Q: The target is a bacterial PemK/MazF family toxin from a type II toxin-antitoxin system.

Target sequence: MYNEIFWAYVNFTNRSDGKRRPVLVIRQTETNYVVYRITTKYDNKSDWIKNKYLKISDWKQAGLQRLYWIDTIRPYNLPIVSTSLNYIGRLSDHDLHELMLIITKQS

Starting nanobody, numbered sequentially along the chain: QLQLVESGGGLVQAGGSLRLSCTASGSAFSMGWFRQGPGKEREFVASIIISNGETYYVDSVKGRFTISRDNAKNTLYLQMNSLKSEDTAVYYCAAFRVRGGYLTVHWGKGTRVTVSS

Backbone model:
């Protein structure tokens, strides 16, 4: 789970077209998935923000269709009761190691 | 429950060498060395992925420091050559583990390295 990437889908009460995004699930509580967001939106970020984003270098091995970044600035809670997770793949050992380094520097 | 015991620190003249050791009580995904100099933040020095032996270094130590591991002894080494005064720091062994769906970092107590001119 900690190195596994999912499509996360949050149901909307009056619509069927909820937004989905790739996430890295780092842990699960009784009521929430705790995740980092995964995004293609990198180029227009400040240098300070870019330094907190991890490039997923081995994106093909991870099951992604293109280059993505992991936003490590802060984790987010997604309610289990309203969130569907669809498995994409796993981070490579290289990318997981880089993630662990960037998280360790922020603590 | 993972325990890390560092050794090998000491006082050495600039240009000299030291070898740090870290013995771990259990398995890890990767292990490495961090250091904290006087008045500075803790910084990454070197690491190794246990399963494939891939190594990583901060630029300032490339060519001078070598990280290695003895799998049979569960011991991590840092060979430090051509030491400079800016290498003076407390060196910490770190182990990165994956347990029960959690990523965890475990730290040793540190071993002091002092490089004199």
């Amino acid at each position: 789970m900690y190195n596994e990437i999912f499509w996360a889908y949050v149901n909307f009460t009056n619509r069927s077209d909820g937004k989905r995004r790739p996430v890295l699930v780092i842990r699960q509580t009784e009521t929430n998935y705790v995740v980092y967001r995964i995004t293609t939106k990198y180029d227009n970020k400040s240098d300070w923000i870019k330094n907190k984003y991890l490039k997923i270098s081995d994106w093909k091995q991870a099951g992604l269709q293109r280059l993505y970044w992991i936003d490590t600035i802060r984790p987010y809670n997604l309610p289990i009761v309203s969130t569907s997770l669809n498995y994409i793949g796993r981070l490579s050992d290289h990318d997981l190691h880089e993630l662990m380094l960037i998280i360790t520097k922020q603590s | 429950q993972l325990q890390l015991v560092e050794s090998g620190g000491g006082l050495v003249q600039a240009g000299g060498s030291l070898r740090l050791s870290c013995t771990a009580s259990g398995s890890a995904f990767s292990m490495g060395w961090f250091r904290q100099g006087p008045g500075k933040e803790r910084e990454f020095v070197a690491s190794i992925i246990i399963s494939n032996g891939e190594t990583y270094y901060v630029d300032s130590v490339k060519g001078r420091f070598t990280i290695s591991r003895d799998n049979a002894k569960n011991t991590l080494y840092l060979q430090m050559n051509s030491l400079k005064s800016e290498d003076t720091a407390v060196y910490y062994c770190a182990a990165f583990r994956v347990r029960g769906g959690y990523l965890t970092v475990h730290w040793g107590k540190g071993t002091r390295v002092t490089v004199s001119s």

All structures and outcomes here come from computation, not from experiment.

What does tyrosine in place of the binder's Phe29 do?

A: It is predicted to weaken binding greatly. Phe29 rests against the target's Asp93, Leu96, His97 and Met100, whereas the mutant cannot be placed reliably. The site may have no room for an added hydroxyl.

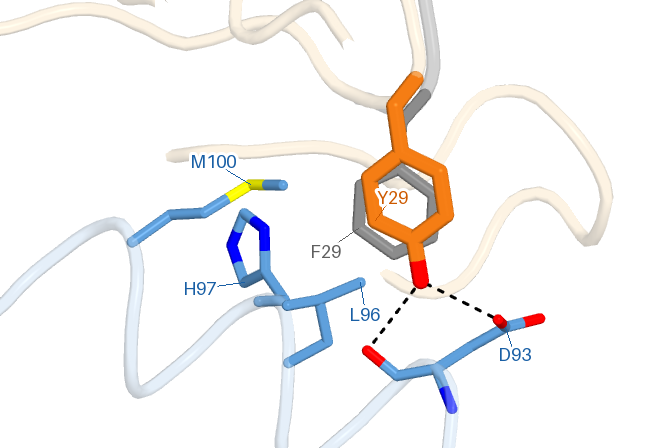
Tyrosine (orange) in place of Phe29 (gray), with the target's Asp93, Leu96, His97 and Met100 in blue. The close-ups each come from a single predicted structure, whose polar contacts are dashed; the description keeps to bonds found in a majority of the models.

Q: And glutamine in place of Ser30?

A: That is predicted to be harmful. Ser30 only grazes the target's His97, and with glutamine the binding geometry becomes uncertain, perhaps because the longer side chain is hard to accommodate.

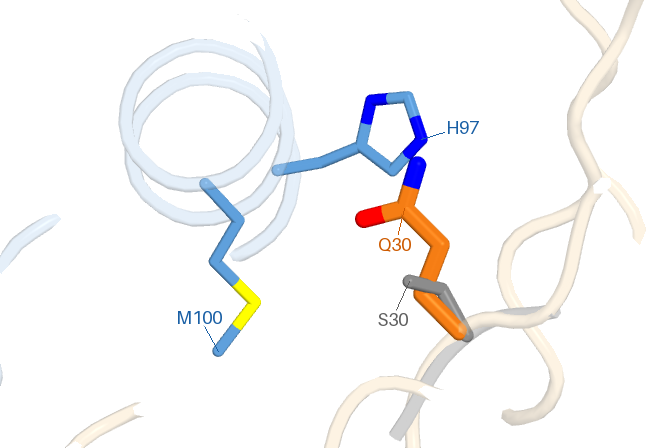
Glutamine in place of Ser30, overlaid on the earlier pose beside the target's His97 and Met100.

Q: What about serine in place of Val105?

A: The mutation is predicted to be harmless but brings no gain, so the starting design remains the current lead. Valine's marginal contact with the target's Thr104 fades with serine, apparently at little cost.

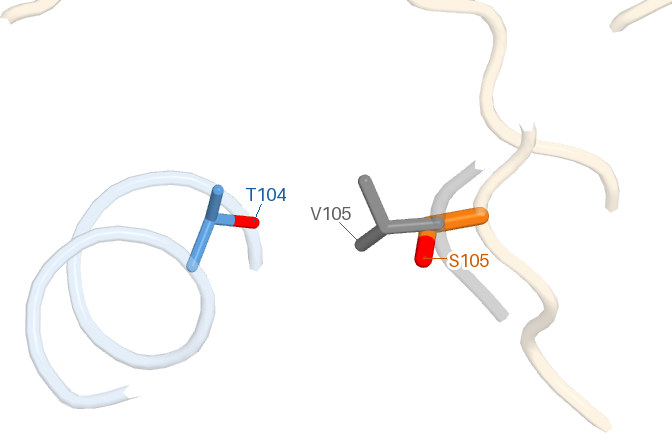
Serine in place of Val105, near the target's Thr104.

Q: How does aspartate in place of Ser30 fare, together with methionine in place of Leu103?

A: Predicted binding is much weaker. Ser30 lies at the edge of the target's His97, while Leu103 nestles against its Tyr2, Leu96 and Met100. The mutant has no dependable pose, and either the new charge or the more flexible methionine could be responsible.

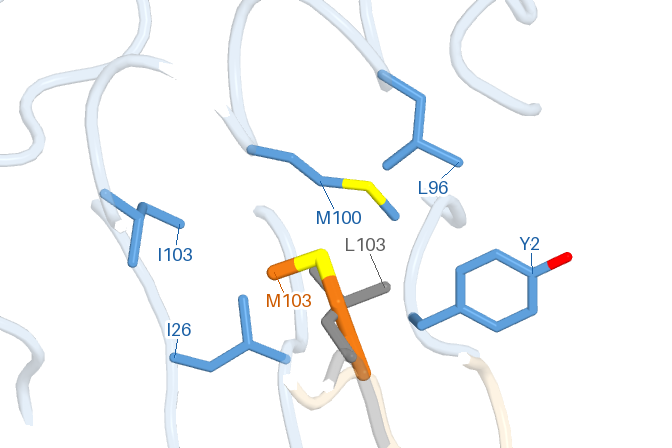
Methionine in place of Leu103, among the target's Tyr2, Ile26, Leu96, Met100 and Ile103.

Q: What happens with leucine in place of Phe96 and threonine in place of Val105?

A: Together they are predicted to weaken binding. The Phe96 ring spans the target's Met100, Leu101 and Thr104, the last of which Val105 brushes. Leucine may cover this surface less well, but the mutant's placement is uncertain and this pair alone cannot separate the effects.

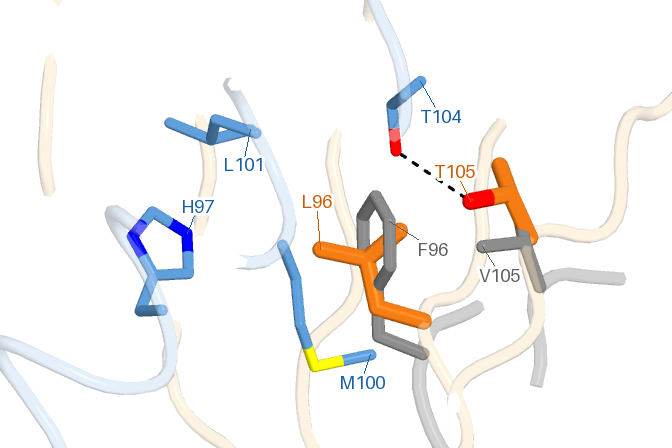
Leucine in place of Phe96 and threonine in place of Val105, with the target's His97, Met100, Leu101 and Thr104.

Q: And glycine in place of Ser47, with threonine in place of Ser51?

A: This pair is predicted to be very harmful. Ser47 hydrogen-bonds to the target's His97 and Ser51 to its Asp93, and no convincing complex emerges without them. Glycine removes one hydroxyl, while threonine's methyl might misalign the other.

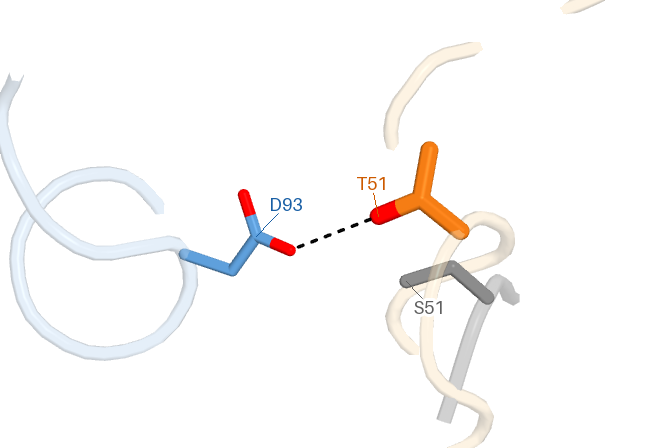
Threonine in place of Ser51, beside the target's Asp93.

Q: What does threonine in place of Val105 do alone?

A: It is predicted to be helpful, and this mutant becomes the current lead. Both side chains only skim the target's Thr104, so the contacts do not explain the gain. Keeping valine's branched shape while adding a hydroxyl may matter, since serine gives no benefit. The result also points to Leu96 as the liability in the earlier pair.

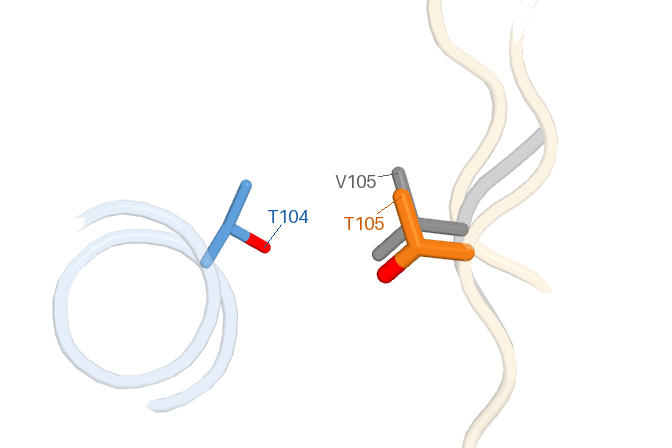
Threonine in place of Val105, near the target's Thr104.

Q: How about threonine in place of Phe29?

A: A large loss of binding is predicted. The ring's contacts with the target's Asp93, Leu96, His97 and Met100 give way to an unresolved pose. With tyrosine also disfavored, the site seems to prefer a broad, wholly nonpolar side chain.

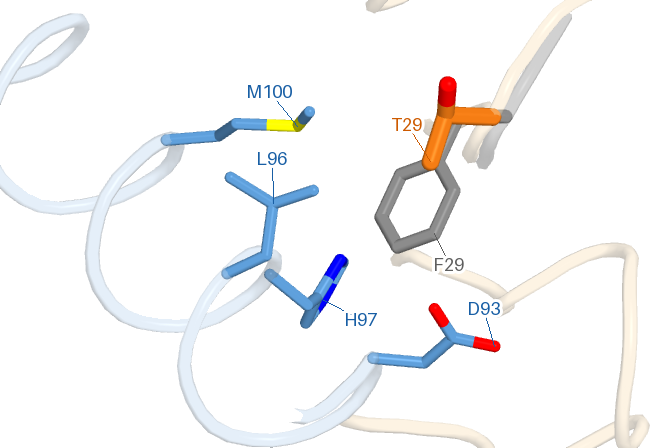
Threonine in place of Phe29, with the target's Asp93, Leu96, His97 and Met100.

Q: What comes of aspartate in place of Ile49 and tryptophan in place of Gly101?

A: They are predicted to weaken binding sharply. Ile49 lies against the target's Asp93 and His97, and Gly101 just reaches its Tyr2, Ile26 and Arg27. The mutant finds no reliable fit. Aspartate could repel Asp93, and tryptophan could be too bulky.

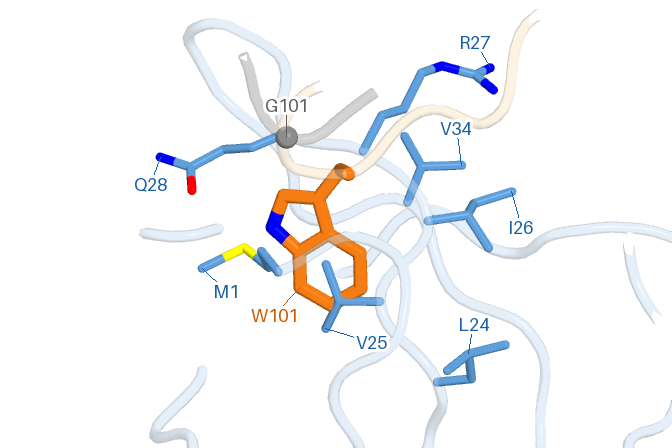
Tryptophan in place of Gly101, overlaid on the earlier pose near target residues including Ile26, Arg27 and Gln28.

Q: And asparagine in place of Thr105?

A: That is predicted to be harmful, so threonine stays. Its light contact with the target's Thr104 hardly explains why the mutant's pose becomes doubtful, but polarity alone appears insufficient here.

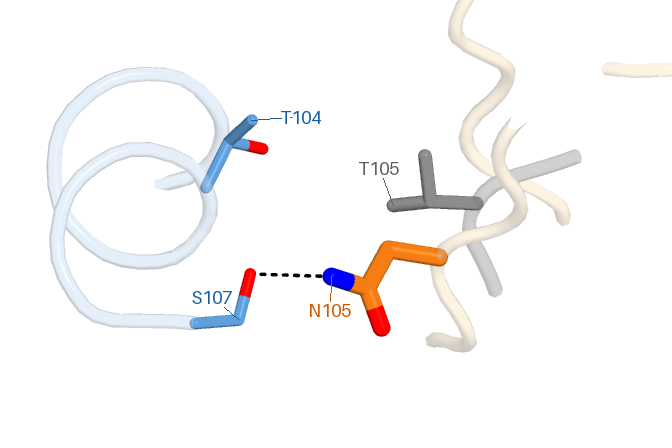
Asparagine in place of Thr105, with the target's Thr104 and Ser107.

Q: What about serine in place of Ile49, plus tryptophan in place of Val98?

A: The combination is predicted to be highly harmful. In the current lead, Ile49 meets the target's Asp93 and His97, and Val98 meets its Tyr2. The mutant cannot be positioned with confidence, which might reflect lost packing at 49, crowding at 98, or both.

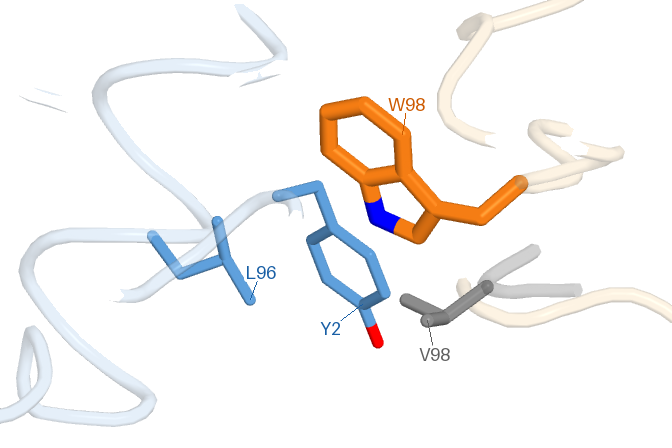
Tryptophan in place of Val98, beside the target's Tyr2 and Leu96.

Q: How does phenylalanine in place of Val98 fare?

A: It is predicted to weaken binding. The ring keeps valine's contact with the target's Tyr2 and also reaches Leu96 and Met100, but the binder's Leu103 loses its hold on Tyr2 and Leu96. The two binder side chains seem to compete for one patch.

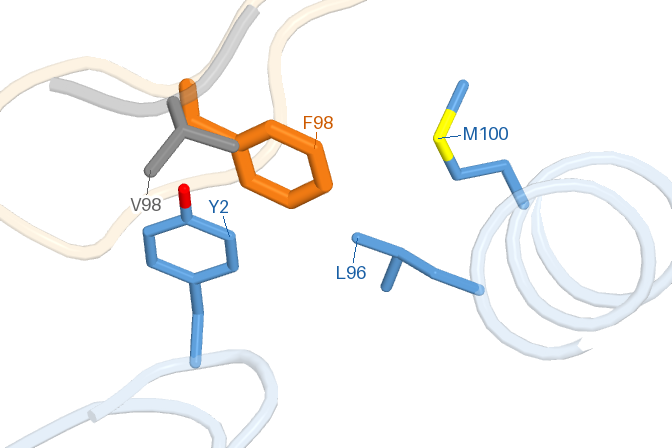
Phenylalanine in place of Val98, with the target's Tyr2, Leu96 and Met100.

Q: And aspartate in place of Tyr102, with serine in place of the binder's Thr104?

A: These are predicted to strengthen binding, and both join the current lead. Tyr102 leans on the target's Arg27 and hydrogen-bonds to its Gln28 backbone, whereas Asp102 only grazes Ile26 and Arg27. Binder position 104 brushes the target's Met100 before and after, while Val98 and Leu103 stop packing against the target's Tyr2. The contacts do not account for the gain. Attraction between Asp102 and Arg27 is plausible, but neither mutation can be credited alone.

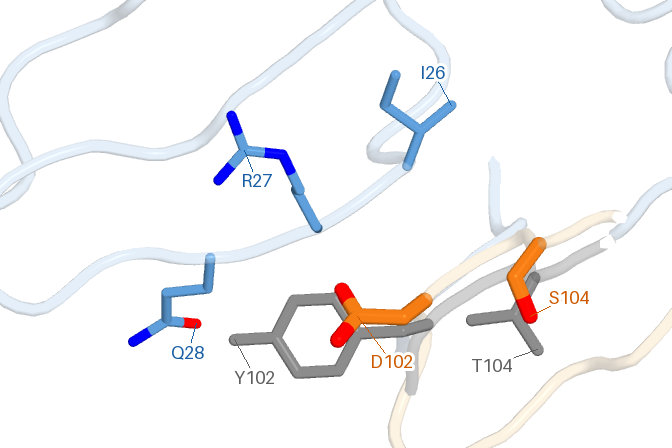
Aspartate in place of Tyr102 and serine in place of Thr104, with the target's Ile26, Arg27 and Gln28.

Q: What does arginine in place of Glu54 do?

A: It is predicted to be helpful and is carried into the current lead. Glu54 has no lasting contact with the target, while arginine reaches the target's His94 and lies against it. The charge reversal may also suit a helix bearing the acidic Asp93 and Glu98.

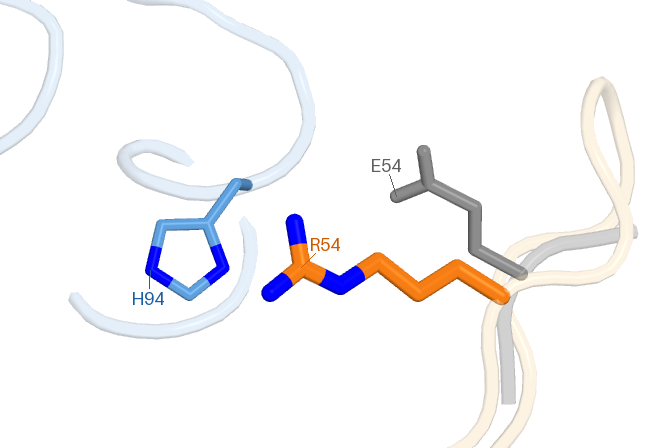
Arginine in place of Glu54, beside the target's His94.

Q: What about leucine in place of Phe96, combined with arginine in place of Gly100?

A: Binding is predicted to weaken greatly. Phe96 now covers the target's His97, Met100, Leu101 and Thr104, and leucine retains only Met100. Binder position 100 stays in faint contact with the target's Tyr2, and Leu103 picks up its Ile26. Losing the ring is a likely cause, though arginine may contribute.

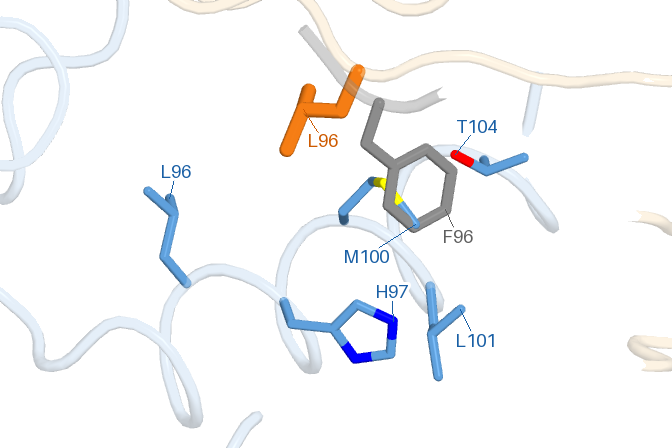
Leucine in place of Phe96, with the target's Leu96, His97, Met100, Leu101 and Thr104.

Q: And phenylalanine in place of Leu103, with valine in place of Thr105?

A: This pair is predicted to be harmful. Phe103 keeps the target's Met100 but trades its Leu96 for Ile103. Thr105, which in the current lead packs against and hydrogen-bonds to the target's Thr104, becomes a valine that scarcely reaches it. Either loss could matter. Elsewhere, Phe29 and Val98 gain contact with the target's Met100 and Ser30 hydrogen-bonds to its His97, without making up the difference.

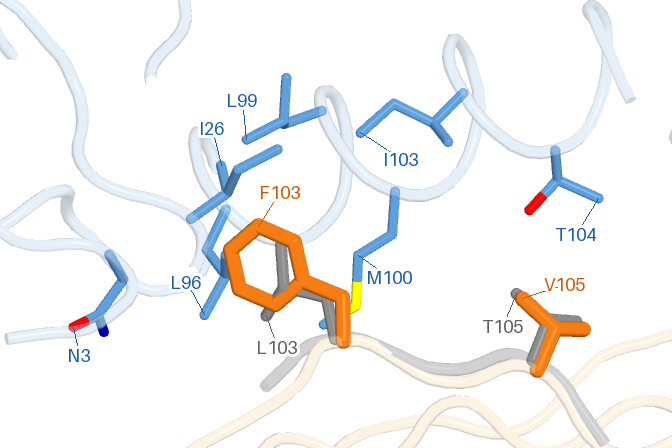
Phenylalanine in place of Leu103 and valine in place of Thr105, with target residues including Leu96, Met100, Ile103 and Thr104.

Q: Which design comes out best overall?

A: It carries arginine in place of Glu54, aspartate in place of Tyr102, serine in place of Thr104 and threonine in place of Val105. It is predicted to bind far better than the starting nanobody, with moderate confidence in the modelled interface.

Final sequence: QLQLVESGGGLVQAGGSLRLSCTASGSAFSMGWFRQGPGKEREFVASIIISNGRTYYVDSVKGRFTISRDNAKNTLYLQMNSLKSEDTAVYYCAAFRVRGGDLSTHWGKGTRVTVSS

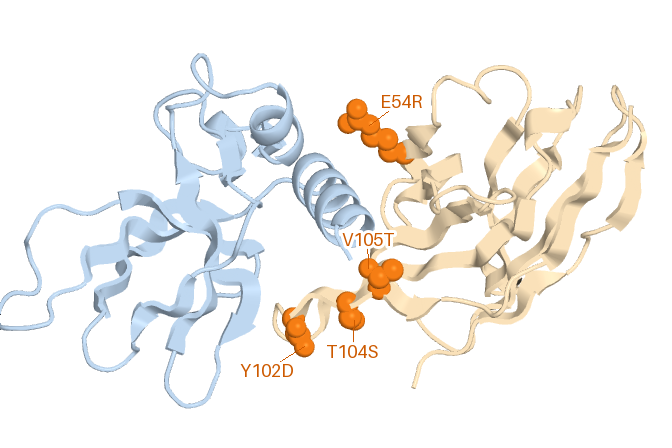
The whole final complex, with the target pale blue, the binder pale orange and the mutated side chains as orange spheres.

Q: So what does this target want from a binder?

A: The predictions favor covering the target's helix from Asp93 to Thr104. On the binder, that means phenylalanine at 29 and 96 and branched nonpolar side chains at Ile49 and Leu103, supported by the aromatic Phe34, Phe44 and Trp107. Hydroxyls on Ser47, Ser51, Tyr56 and Thr105 suit hydrogen bonding to the target's His97, Asp93, His94 and Thr104, respectively. Arg54 is favored beside the target's His94, and the binder's Asp102 and Ser104 are favored as a pair.

The predictions argue against tyrosine or threonine at 29, glutamine at 30, an aromatic ring at 98, asparagine at 105 and probably leucine at 96. Mutations at 47, 49, 51, 100, 101 and 103 also look risky, although that evidence comes only from double mutants. Extra contacts appear most useful when they leave the existing grip on the helix intact.